Target, an Actinomycetes glyoxalase-like domain-containing protein: MATYIKSVTFDCADALVVGRFWAAALGGELEEDSTSDKSFVEAPGWGGPNLWFQRVPESKTTKLRMHFDLRAPDGVAAEVKRLEALGATVADNQREDDQREDDQGELVVMRDPEGNEFCVEL

Starting nanobody, numbered sequentially along its chain: EVQLVESGGGVVQPGRSLRLSCAASGFTFSGRGMHWVRQAPGKGLEWIGNIFSSGSTYYNPSLKSLVTISRDDSTNTLYLQMNSLRAEDTAIYYCARLSRFSDDREHWYWGKGTLVTVSS

Structure prediction before any mutation:
């Protein structure tokens, strides 16, 4: 049996802020004992991956070198709006790098409340 | 200490329905997500579903039409409703809760299980 990813850990400035965002975004649940120093998001289902957030003193200074790609099976535009209502933002220059004729909504780069980049796609 | 006690198992005819209960104590039940898991004779664990403290439920896709999970926070009780039971549903049914110290399943809190036998 091969190894598998049971959880993903993020360094952060405020573990409750990003933990609440990702719990709501992914349909998971922020663990009751979570604090601004360390939080845990239980993924829906049985197979994970769960999320850990831990506060660190250093700031994010460059873009992430790993990010999530999120499925939006009911439409990218609708999912982007939902995620914005939860506290995410659309990355300003993502449109300049795409070859799409207009915004067909197949892939949008977003940032979580601490600026961590992720993609929303079909 | 965290305790989970399942009840409601027994022998039931095919096609019938059955509701299992899980009595929880030793923690703040209303603040925790809960799972149902079963193990048929000679087989591994099969996840049935979970319910979060919000009441949101998620199910194993193969069982989704046959089961419903609910919770009563006023009595600290988790429920599993099973419908249209078949011989293949014969198993020990467990309730389980994630441990705050580990998301490894062997370190979760588990009940002792309740046996359901579906016999024609």
């Amino acid at each position: 049996m091969a190894t598998y990813i049971k959880s993903v850990t993020f360094d952060c400035a405020d573990a409750l802020v990003v933990g609440r965002f990702w719990a709501a975004a992914l349909g998971g649940e922020l663990e009751e004992d979570s604090t601004s120093d360390k939080s845990f998001v239980e993924a829906p289902g049985w197979g994970g991956p769960n999320l850990w957030f831990q506060r660190v003193p250093e700031s994010k200074t460059t873009k992430l070198r790993m990010h999530f790609d999120l499925r939006a099976p009911d439409g990218v535009a609708a999912e982007v709006k939902r995620l914005e209502a939860l506290g995410a933002t659309v990355a300003d220059n993502q449109r300049e790098d795409d070859q799409r004729e207009d915004d067909q909504g197949e892939l949008v780069v977003m940032r979580d409340p601490e600026g961590n980049e992720f993609c929303v796609e079909l | 200490e965290v305790q989970l006690v399942e009840s409601g198992g027994g022998v039931v005819q095919p096609g019938r329905s059955l509701r299992l209960s899980c009595a929880a104590s030793g923690f703040t039940f209303s603040g925790r997500g809960m799972h149902w898991v079963r193990q048929a004779p000679g087989k591994g664990l099969e996840w049935i579903g979970n319910i979060f403290s919000s009441g949101s439920t998620y199910y194993n896709p193969s069982l989704k039409s046959l089961v419903t999970i609910s919770r009563d926070d006023s009595t600290n009780t988790l429920y599993l409703q099973m419908n249209s039971l078949r011989a293949e549903d014969t198993a020990i049914y467990y309730c389980a809760r994630l441990s705050r110290f580990s998301d490894d399943r062997e370190h979760w809190y588990w009940g002792k299980g309740t046996l359901v036998t579906v016999s024609s």

All structures and outcomes here come from computational prediction, not from experiment.

## Trial 1

Does H35L/S99K/R100N/R105W impair binding to the target? Yes, predicted binding is severely impaired. In the starting binder, H35 hydrogen-bonds to target E42, S99 grazes target E31, R100 forms a salt bridge with target D33, and R105 bonds to the backbone of target W46. The variant cannot be placed reliably, and no single mutation can be blamed. The start remains the parent sequence.

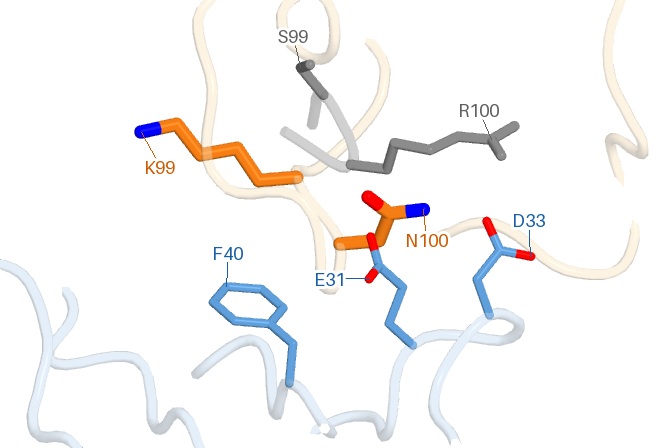
R100N/S99K overlaid on the parent's pose, with old side chains gray, new ones orange, and target E31, D33 and F40 blue. The close-ups each come from a single predicted structure, whose polar contacts are dashed; the text follows the consensus of the predictions, so the two can differ.

## Trial 2

Would L98W be a step backward for this binder? Yes, modelled binding worsens. Both side chains at this CDR3 position rest on target F40, but the surroundings shift: binder R32, R100 and D103 lose salt bridges, while E106 gains one to target K6. The larger ring may disturb its neighbors.

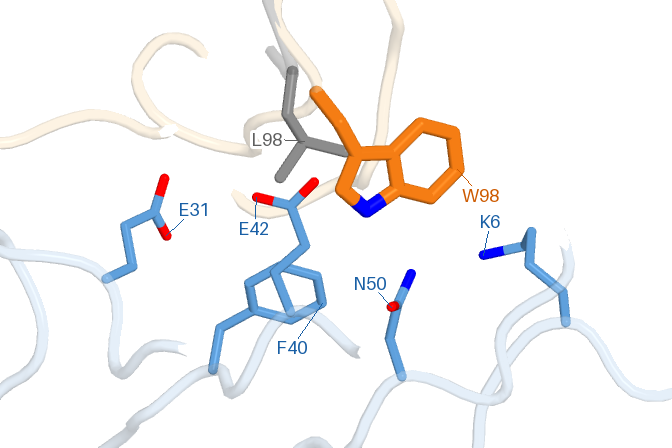
L98W beside target K6, E31, F40, E42 and N50.

## Trial 3

What happens to binding when the binder carries S102E? It is predicted to improve, and S102E enters the parent sequence. Neither residue steadily touches the target, suggesting an indirect effect on CDR3. Binder S99 gains a hydrogen bond to target E31, while R100 trades its salt bridge with target D33 for a bond to that residue's backbone and meets target W52. Binder D103 loses its bonds to target K6 and N50.

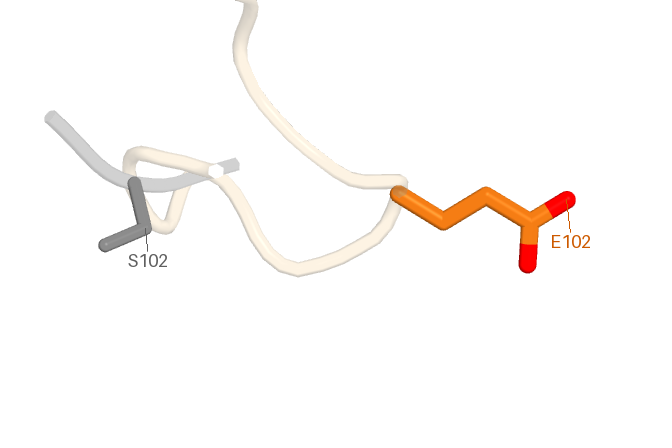
S102E, with the old binder overlaid on the new pose and no target residue near enough to draw.

## Trial 4

Does R32Y/L98I impair binding? Yes, predicted binding is weaker. In CDR1, Y32 lies against target E31 but replaces the salt bridge to target D33 with a hydrogen bond. Binder I98 touches target F40 and E42 just as leucine does. Losing a positive charge beside an acidic loop is a plausible cause, though the mutations are not tested separately.

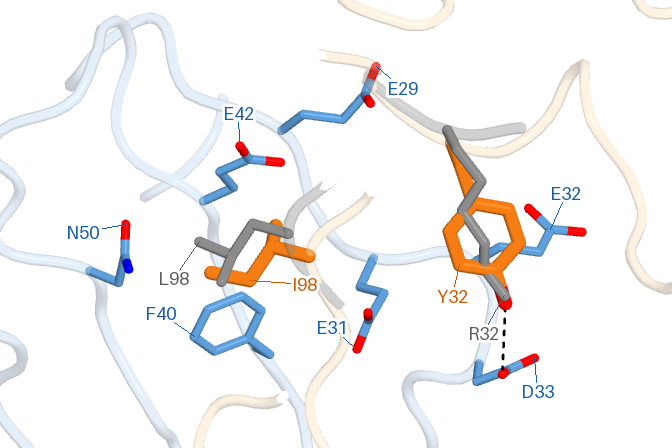
R32Y/L98I near target E31, D33, F40 and E42.

## Trial 5

Would G31S/R32Y be a step backward? Yes, computed binding worsens greatly. Binder S31 hydrogen-bonds to target E32, which glycine only skims. Y32 also leans on target E32, but the salt bridge to target D33 is gone. Both variants carrying R32Y fare worse, which suggests that arginine suits this acidic patch.

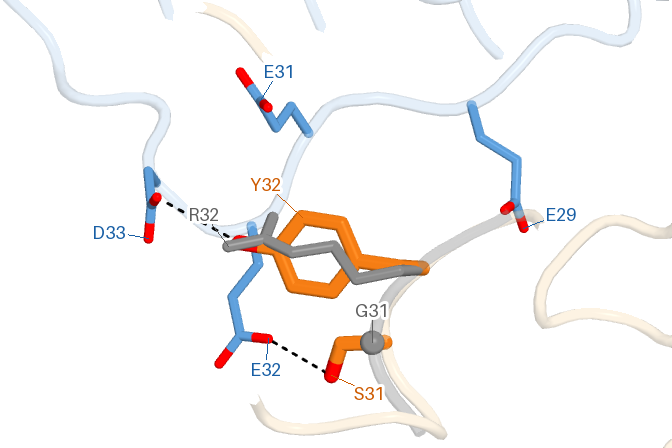
G31S/R32Y beside target E29, E31, E32 and D33.

## Trial 6

What happens to binding with S54R/Y58I/S99R/W108Y? It is predicted to deteriorate sharply. In CDR2, R54 turns a faint contact with target E29 into a salt bridge, while I58 and Y108 stay against target P44 and W46, respectively. However, R99 gives up serine's hydrogen bond to target E31, and the backbones of binder G33 and R100 lose theirs to target E29 and E31. The added charge pair apparently cannot offset these losses.

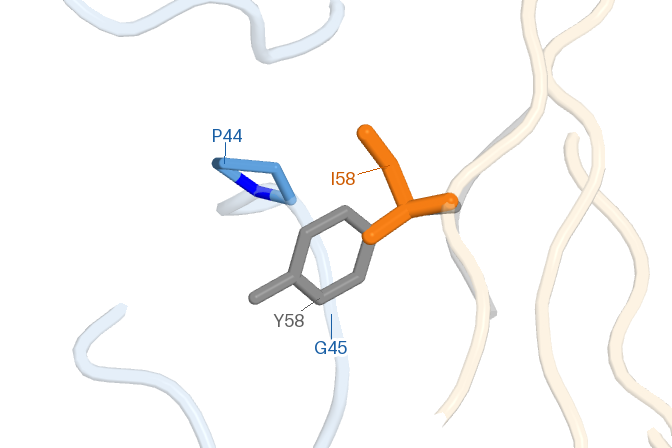
Y58I beside target P44 and G45.

## Trial 7

Does T28H/H35I/F52H/Y58S impair binding? Yes, modelled binding suffers badly. Binder T28 is peripheral, but H35 bonds to target E42, F52 covers target G28, E29, E42 and P44, and Y58 rests on target P44. Removing that bond and shrinking both aromatic side chains could undermine the patch, but the variant has no trustworthy pose to confirm this.

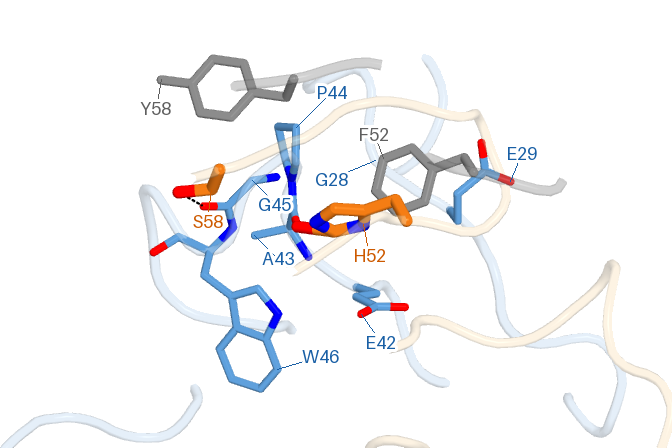
F52H/Y58S near target G28, E29, E42 and P44.

## Trial 8

Would N50Q/S53H/D104I/R105I set this binder back? Yes, predicted binding is far worse. Binder Q50 and H53 preserve hydrogen bonds to target G45 and E29, respectively, and position 105 remains marginal. I104 loses aspartate's salt bridge to target K38 and its contact with target W52. Bonds from binder G33, S99 and R100 to target E29 and E31 also vanish, so the damage may have several sources.

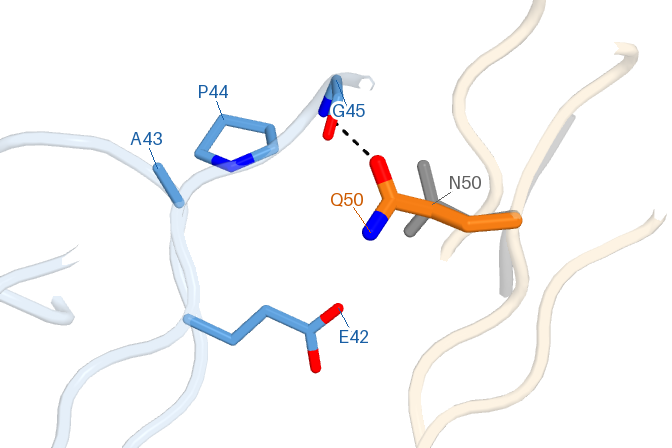
Binder N50Q beside target E42, A43, P44 and G45.

## Trial 9

What happens to binding when the binder carries G33S/R100G/F101L/R105G? It is expected to improve, and all four mutations join the parent sequence. Whereas F101 has no stable contact, L101 nestles among target E31, D33, S34, K38, S39 and F40. Binder G100 sheds arginine's side-chain contacts but keeps its backbone bond to target E31. S33 adds a hydrogen bond to target E42, and position 105 stays peripheral. Glycine at 100 may let CDR3 turn leucine toward the target, although no mutation's share is isolated.

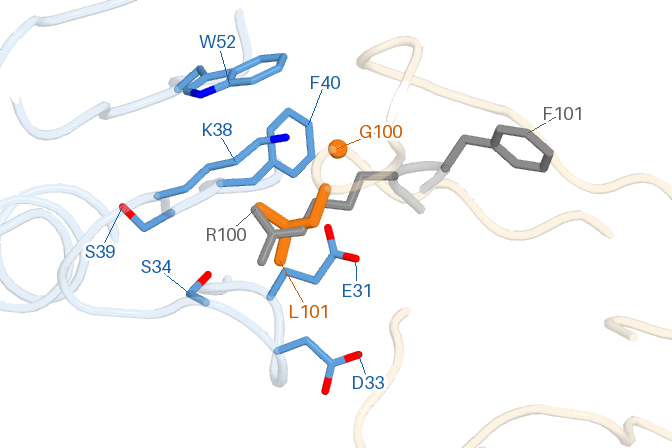
R100G/F101L among target E31, D33, S34, K38, S39, F40 and W52.

## Trial 10

Does S33L/G100V/L101W/E106D impair binding? Yes, computed binding falls steeply. Binder L33 loses hydrogen bonds to target E29 and E42, and V100 exchanges its backbone bond to target E31 for contact with target F40 and W52. W101 occupies roughly leucine's site. The shorter D106 keeps the salt bridge to target K6 but no longer reaches target F40 or N50. Added bulk seems a poor substitute for the lost bonds.

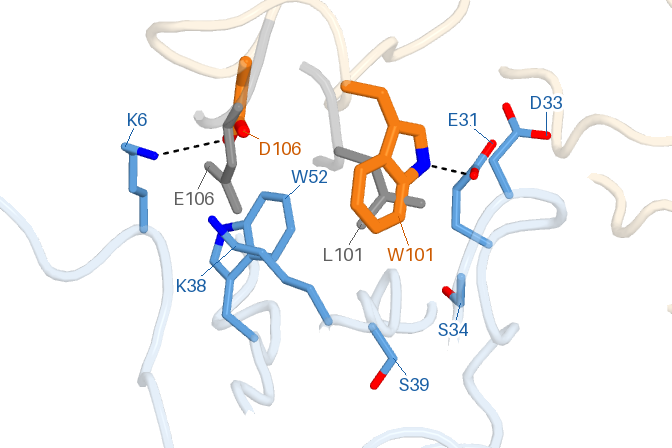
L101W/E106D near target K6, E31, D33, K38 and W52.

## Trial 11

Would N50L/Y58Q be a step backward? No, the prediction is more like standing still, and the parent sequence is kept. In CDR2, L50 still touches target G45 but loses the hydrogen bond to its backbone. Q58 gains a bond to that same backbone while staying on target P44, so the two changes may cancel.

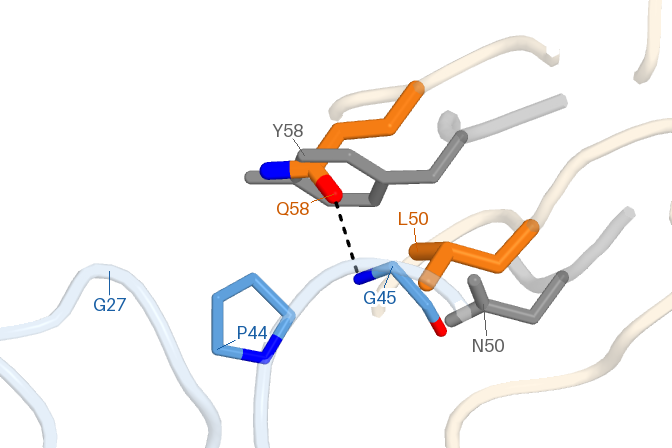
Binder N50L/Y58Q beside target G27, P44 and G45.

## Trial 12

What happens to binding with S33G/L101I? It is predicted to improve, and both mutations pass into the parent sequence. Restoring binder G33 drops the bond to target E42 but keeps the backbone bond to target E29. I101 retains leucine's contacts, reaches target W52 and bonds through its backbone to target E31. Binder E102 makes a similar backbone bond despite the like charges, and Y58 bonds to the backbone of target G27, while S99 loses its bond to target E31. Isoleucine's shape may fit better, but the gain belongs to the pair.

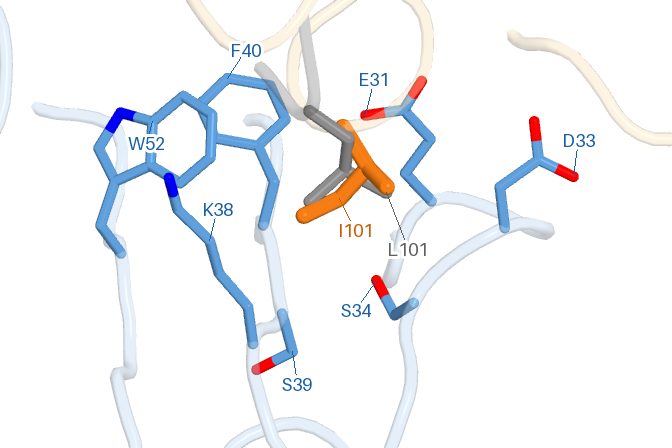
L101I among target E31, D33, S34, K38, S39, F40 and W52.

## Trial 13

Does G31E/Y58R/L98V/G100N impair binding? Yes, predicted binding is much poorer. In the parent, G31 sits near target E29 and E32, Y58 engages target G27 and P44, L98 lies on target F40 and E42, and G100 bonds to target E31. Charge repulsion at 31 or altered packing could contribute, but without a dependable pose the cause stays open.

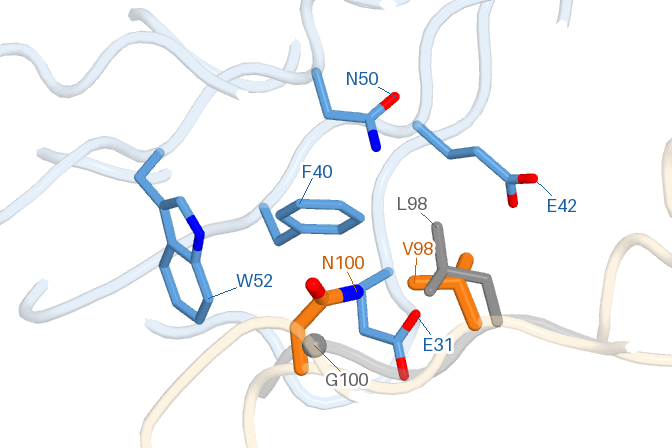
L98V/G100N near target E31, F40, E42, N50 and W52.

## Trial 14

Would G31K be a step backward? No, modelled binding stays about level, and the parent sequence is unchanged. This CDR1 lysine rests against target E32, which glycine hardly reaches, but forms no salt bridge. Merely placing a positive charge near the acidic loop appears insufficient.

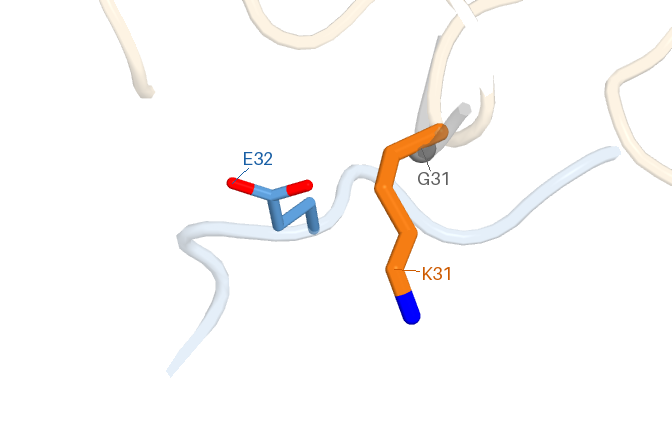
G31K beside target E32.

## Trial 15

What happens to binding when the binder carries S53P/Y58I? It is expected to deteriorate. Binder S53 hydrogen-bonds to target E29 through both backbone and side chain; proline, with neither an amide hydrogen nor a hydroxyl, only touches it. I58 stays on target P44 but loses tyrosine's bond to target G27. The missing CDR2 hydrogen bonds are a likely explanation.

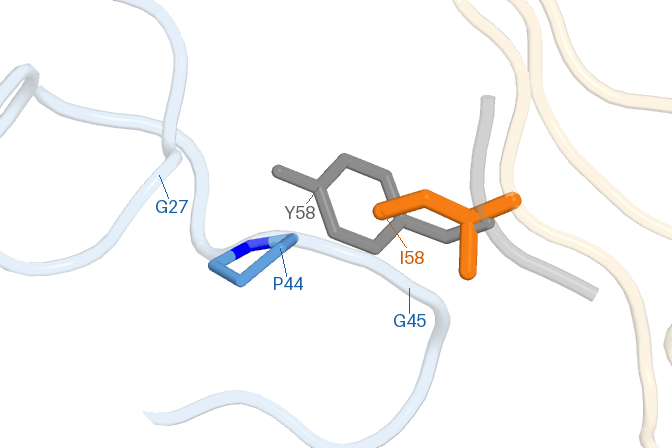
Y58I beside target G27, P44 and G45.

## Trial 16

Does F52Q/I101R impair binding? Yes, computed binding is impaired. Binder Q52 bonds to the backbone of target G27 and still touches target E29, but loses the ring's contacts with target G28, E42 and P44. R101 leaves isoleucine's site and only brushes target W52, while binder D104 loses its salt bridge to target K38. Lost hydrophobic packing at either position could be responsible.

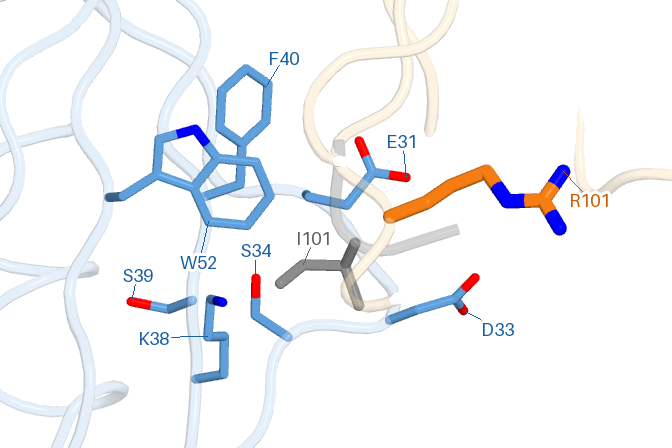
I101R with target E31, D33, S34, K38, S39, F40 and W52.

## The best design and what the target favors

The trial 12 variant ranks highest. It differs from the start by R100G/F101I/S102E/R105G and is predicted to bind far better, with a confidently modelled interface.

Its sequence: EVQLVESGGGVVQPGRSLRLSCAASGFTFSGRGMHWVRQAPGKGLEWIGNIFSSGSTYYNPSLKSLVTISRDDSTNTLYLQMNSLRAEDTAIYYCARLSGIEDDGEHWYWGKGTLVTVSS

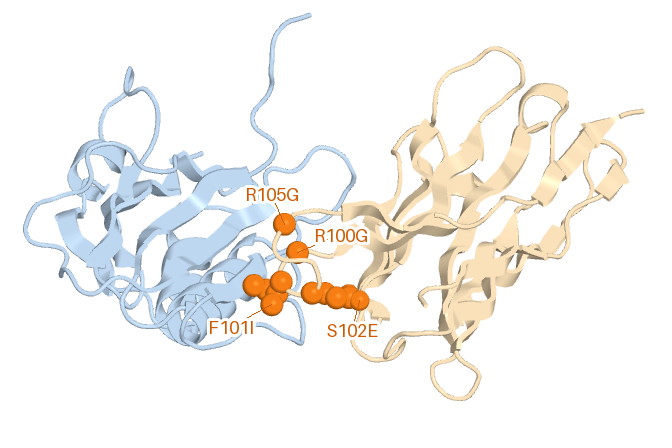
The final complex, with the target pale blue, the binder pale orange, and side chains that differ from the start as orange spheres.

The predictions favor a binder that meets the target's acidic E29–D33 loop with hydrogen-bond donors and a well-placed arginine. Binder G33 and S53 hold target E29, the backbone of binder residues 100–102 holds target E31, and binder R32 pairs with target E31 and D33.

In CDR3, they favor glycine at 100 followed by a branched aliphatic residue, with isoleucine in the best design, lying between that loop and target K38–F40 and W52. Leucine at 98 covers target F40, glutamate at 102 seems to help indirectly, and acidic D104 and E106 pair with target K38 and K6.

Along the target's E42–W46 loop, the favored binder offers hydrogen bonds from H35 and N50, aromatic F52 and Y58 against target P44, and hydrophobic V37, W47, W108 and W110 around target W46. The binder tolerates G31K and the N50L/Y58Q pair without predicted gain.

The predictions argue against tryptophan at binder position 98. From combined mutations only, they also disfavor tyrosine at 32, large aliphatic residues at 33 or 35, polar replacements for F52, proline at 53, isoleucine at 58, tryptophan or arginine at 101, and removing the acid at 104 or shortening the one at 106.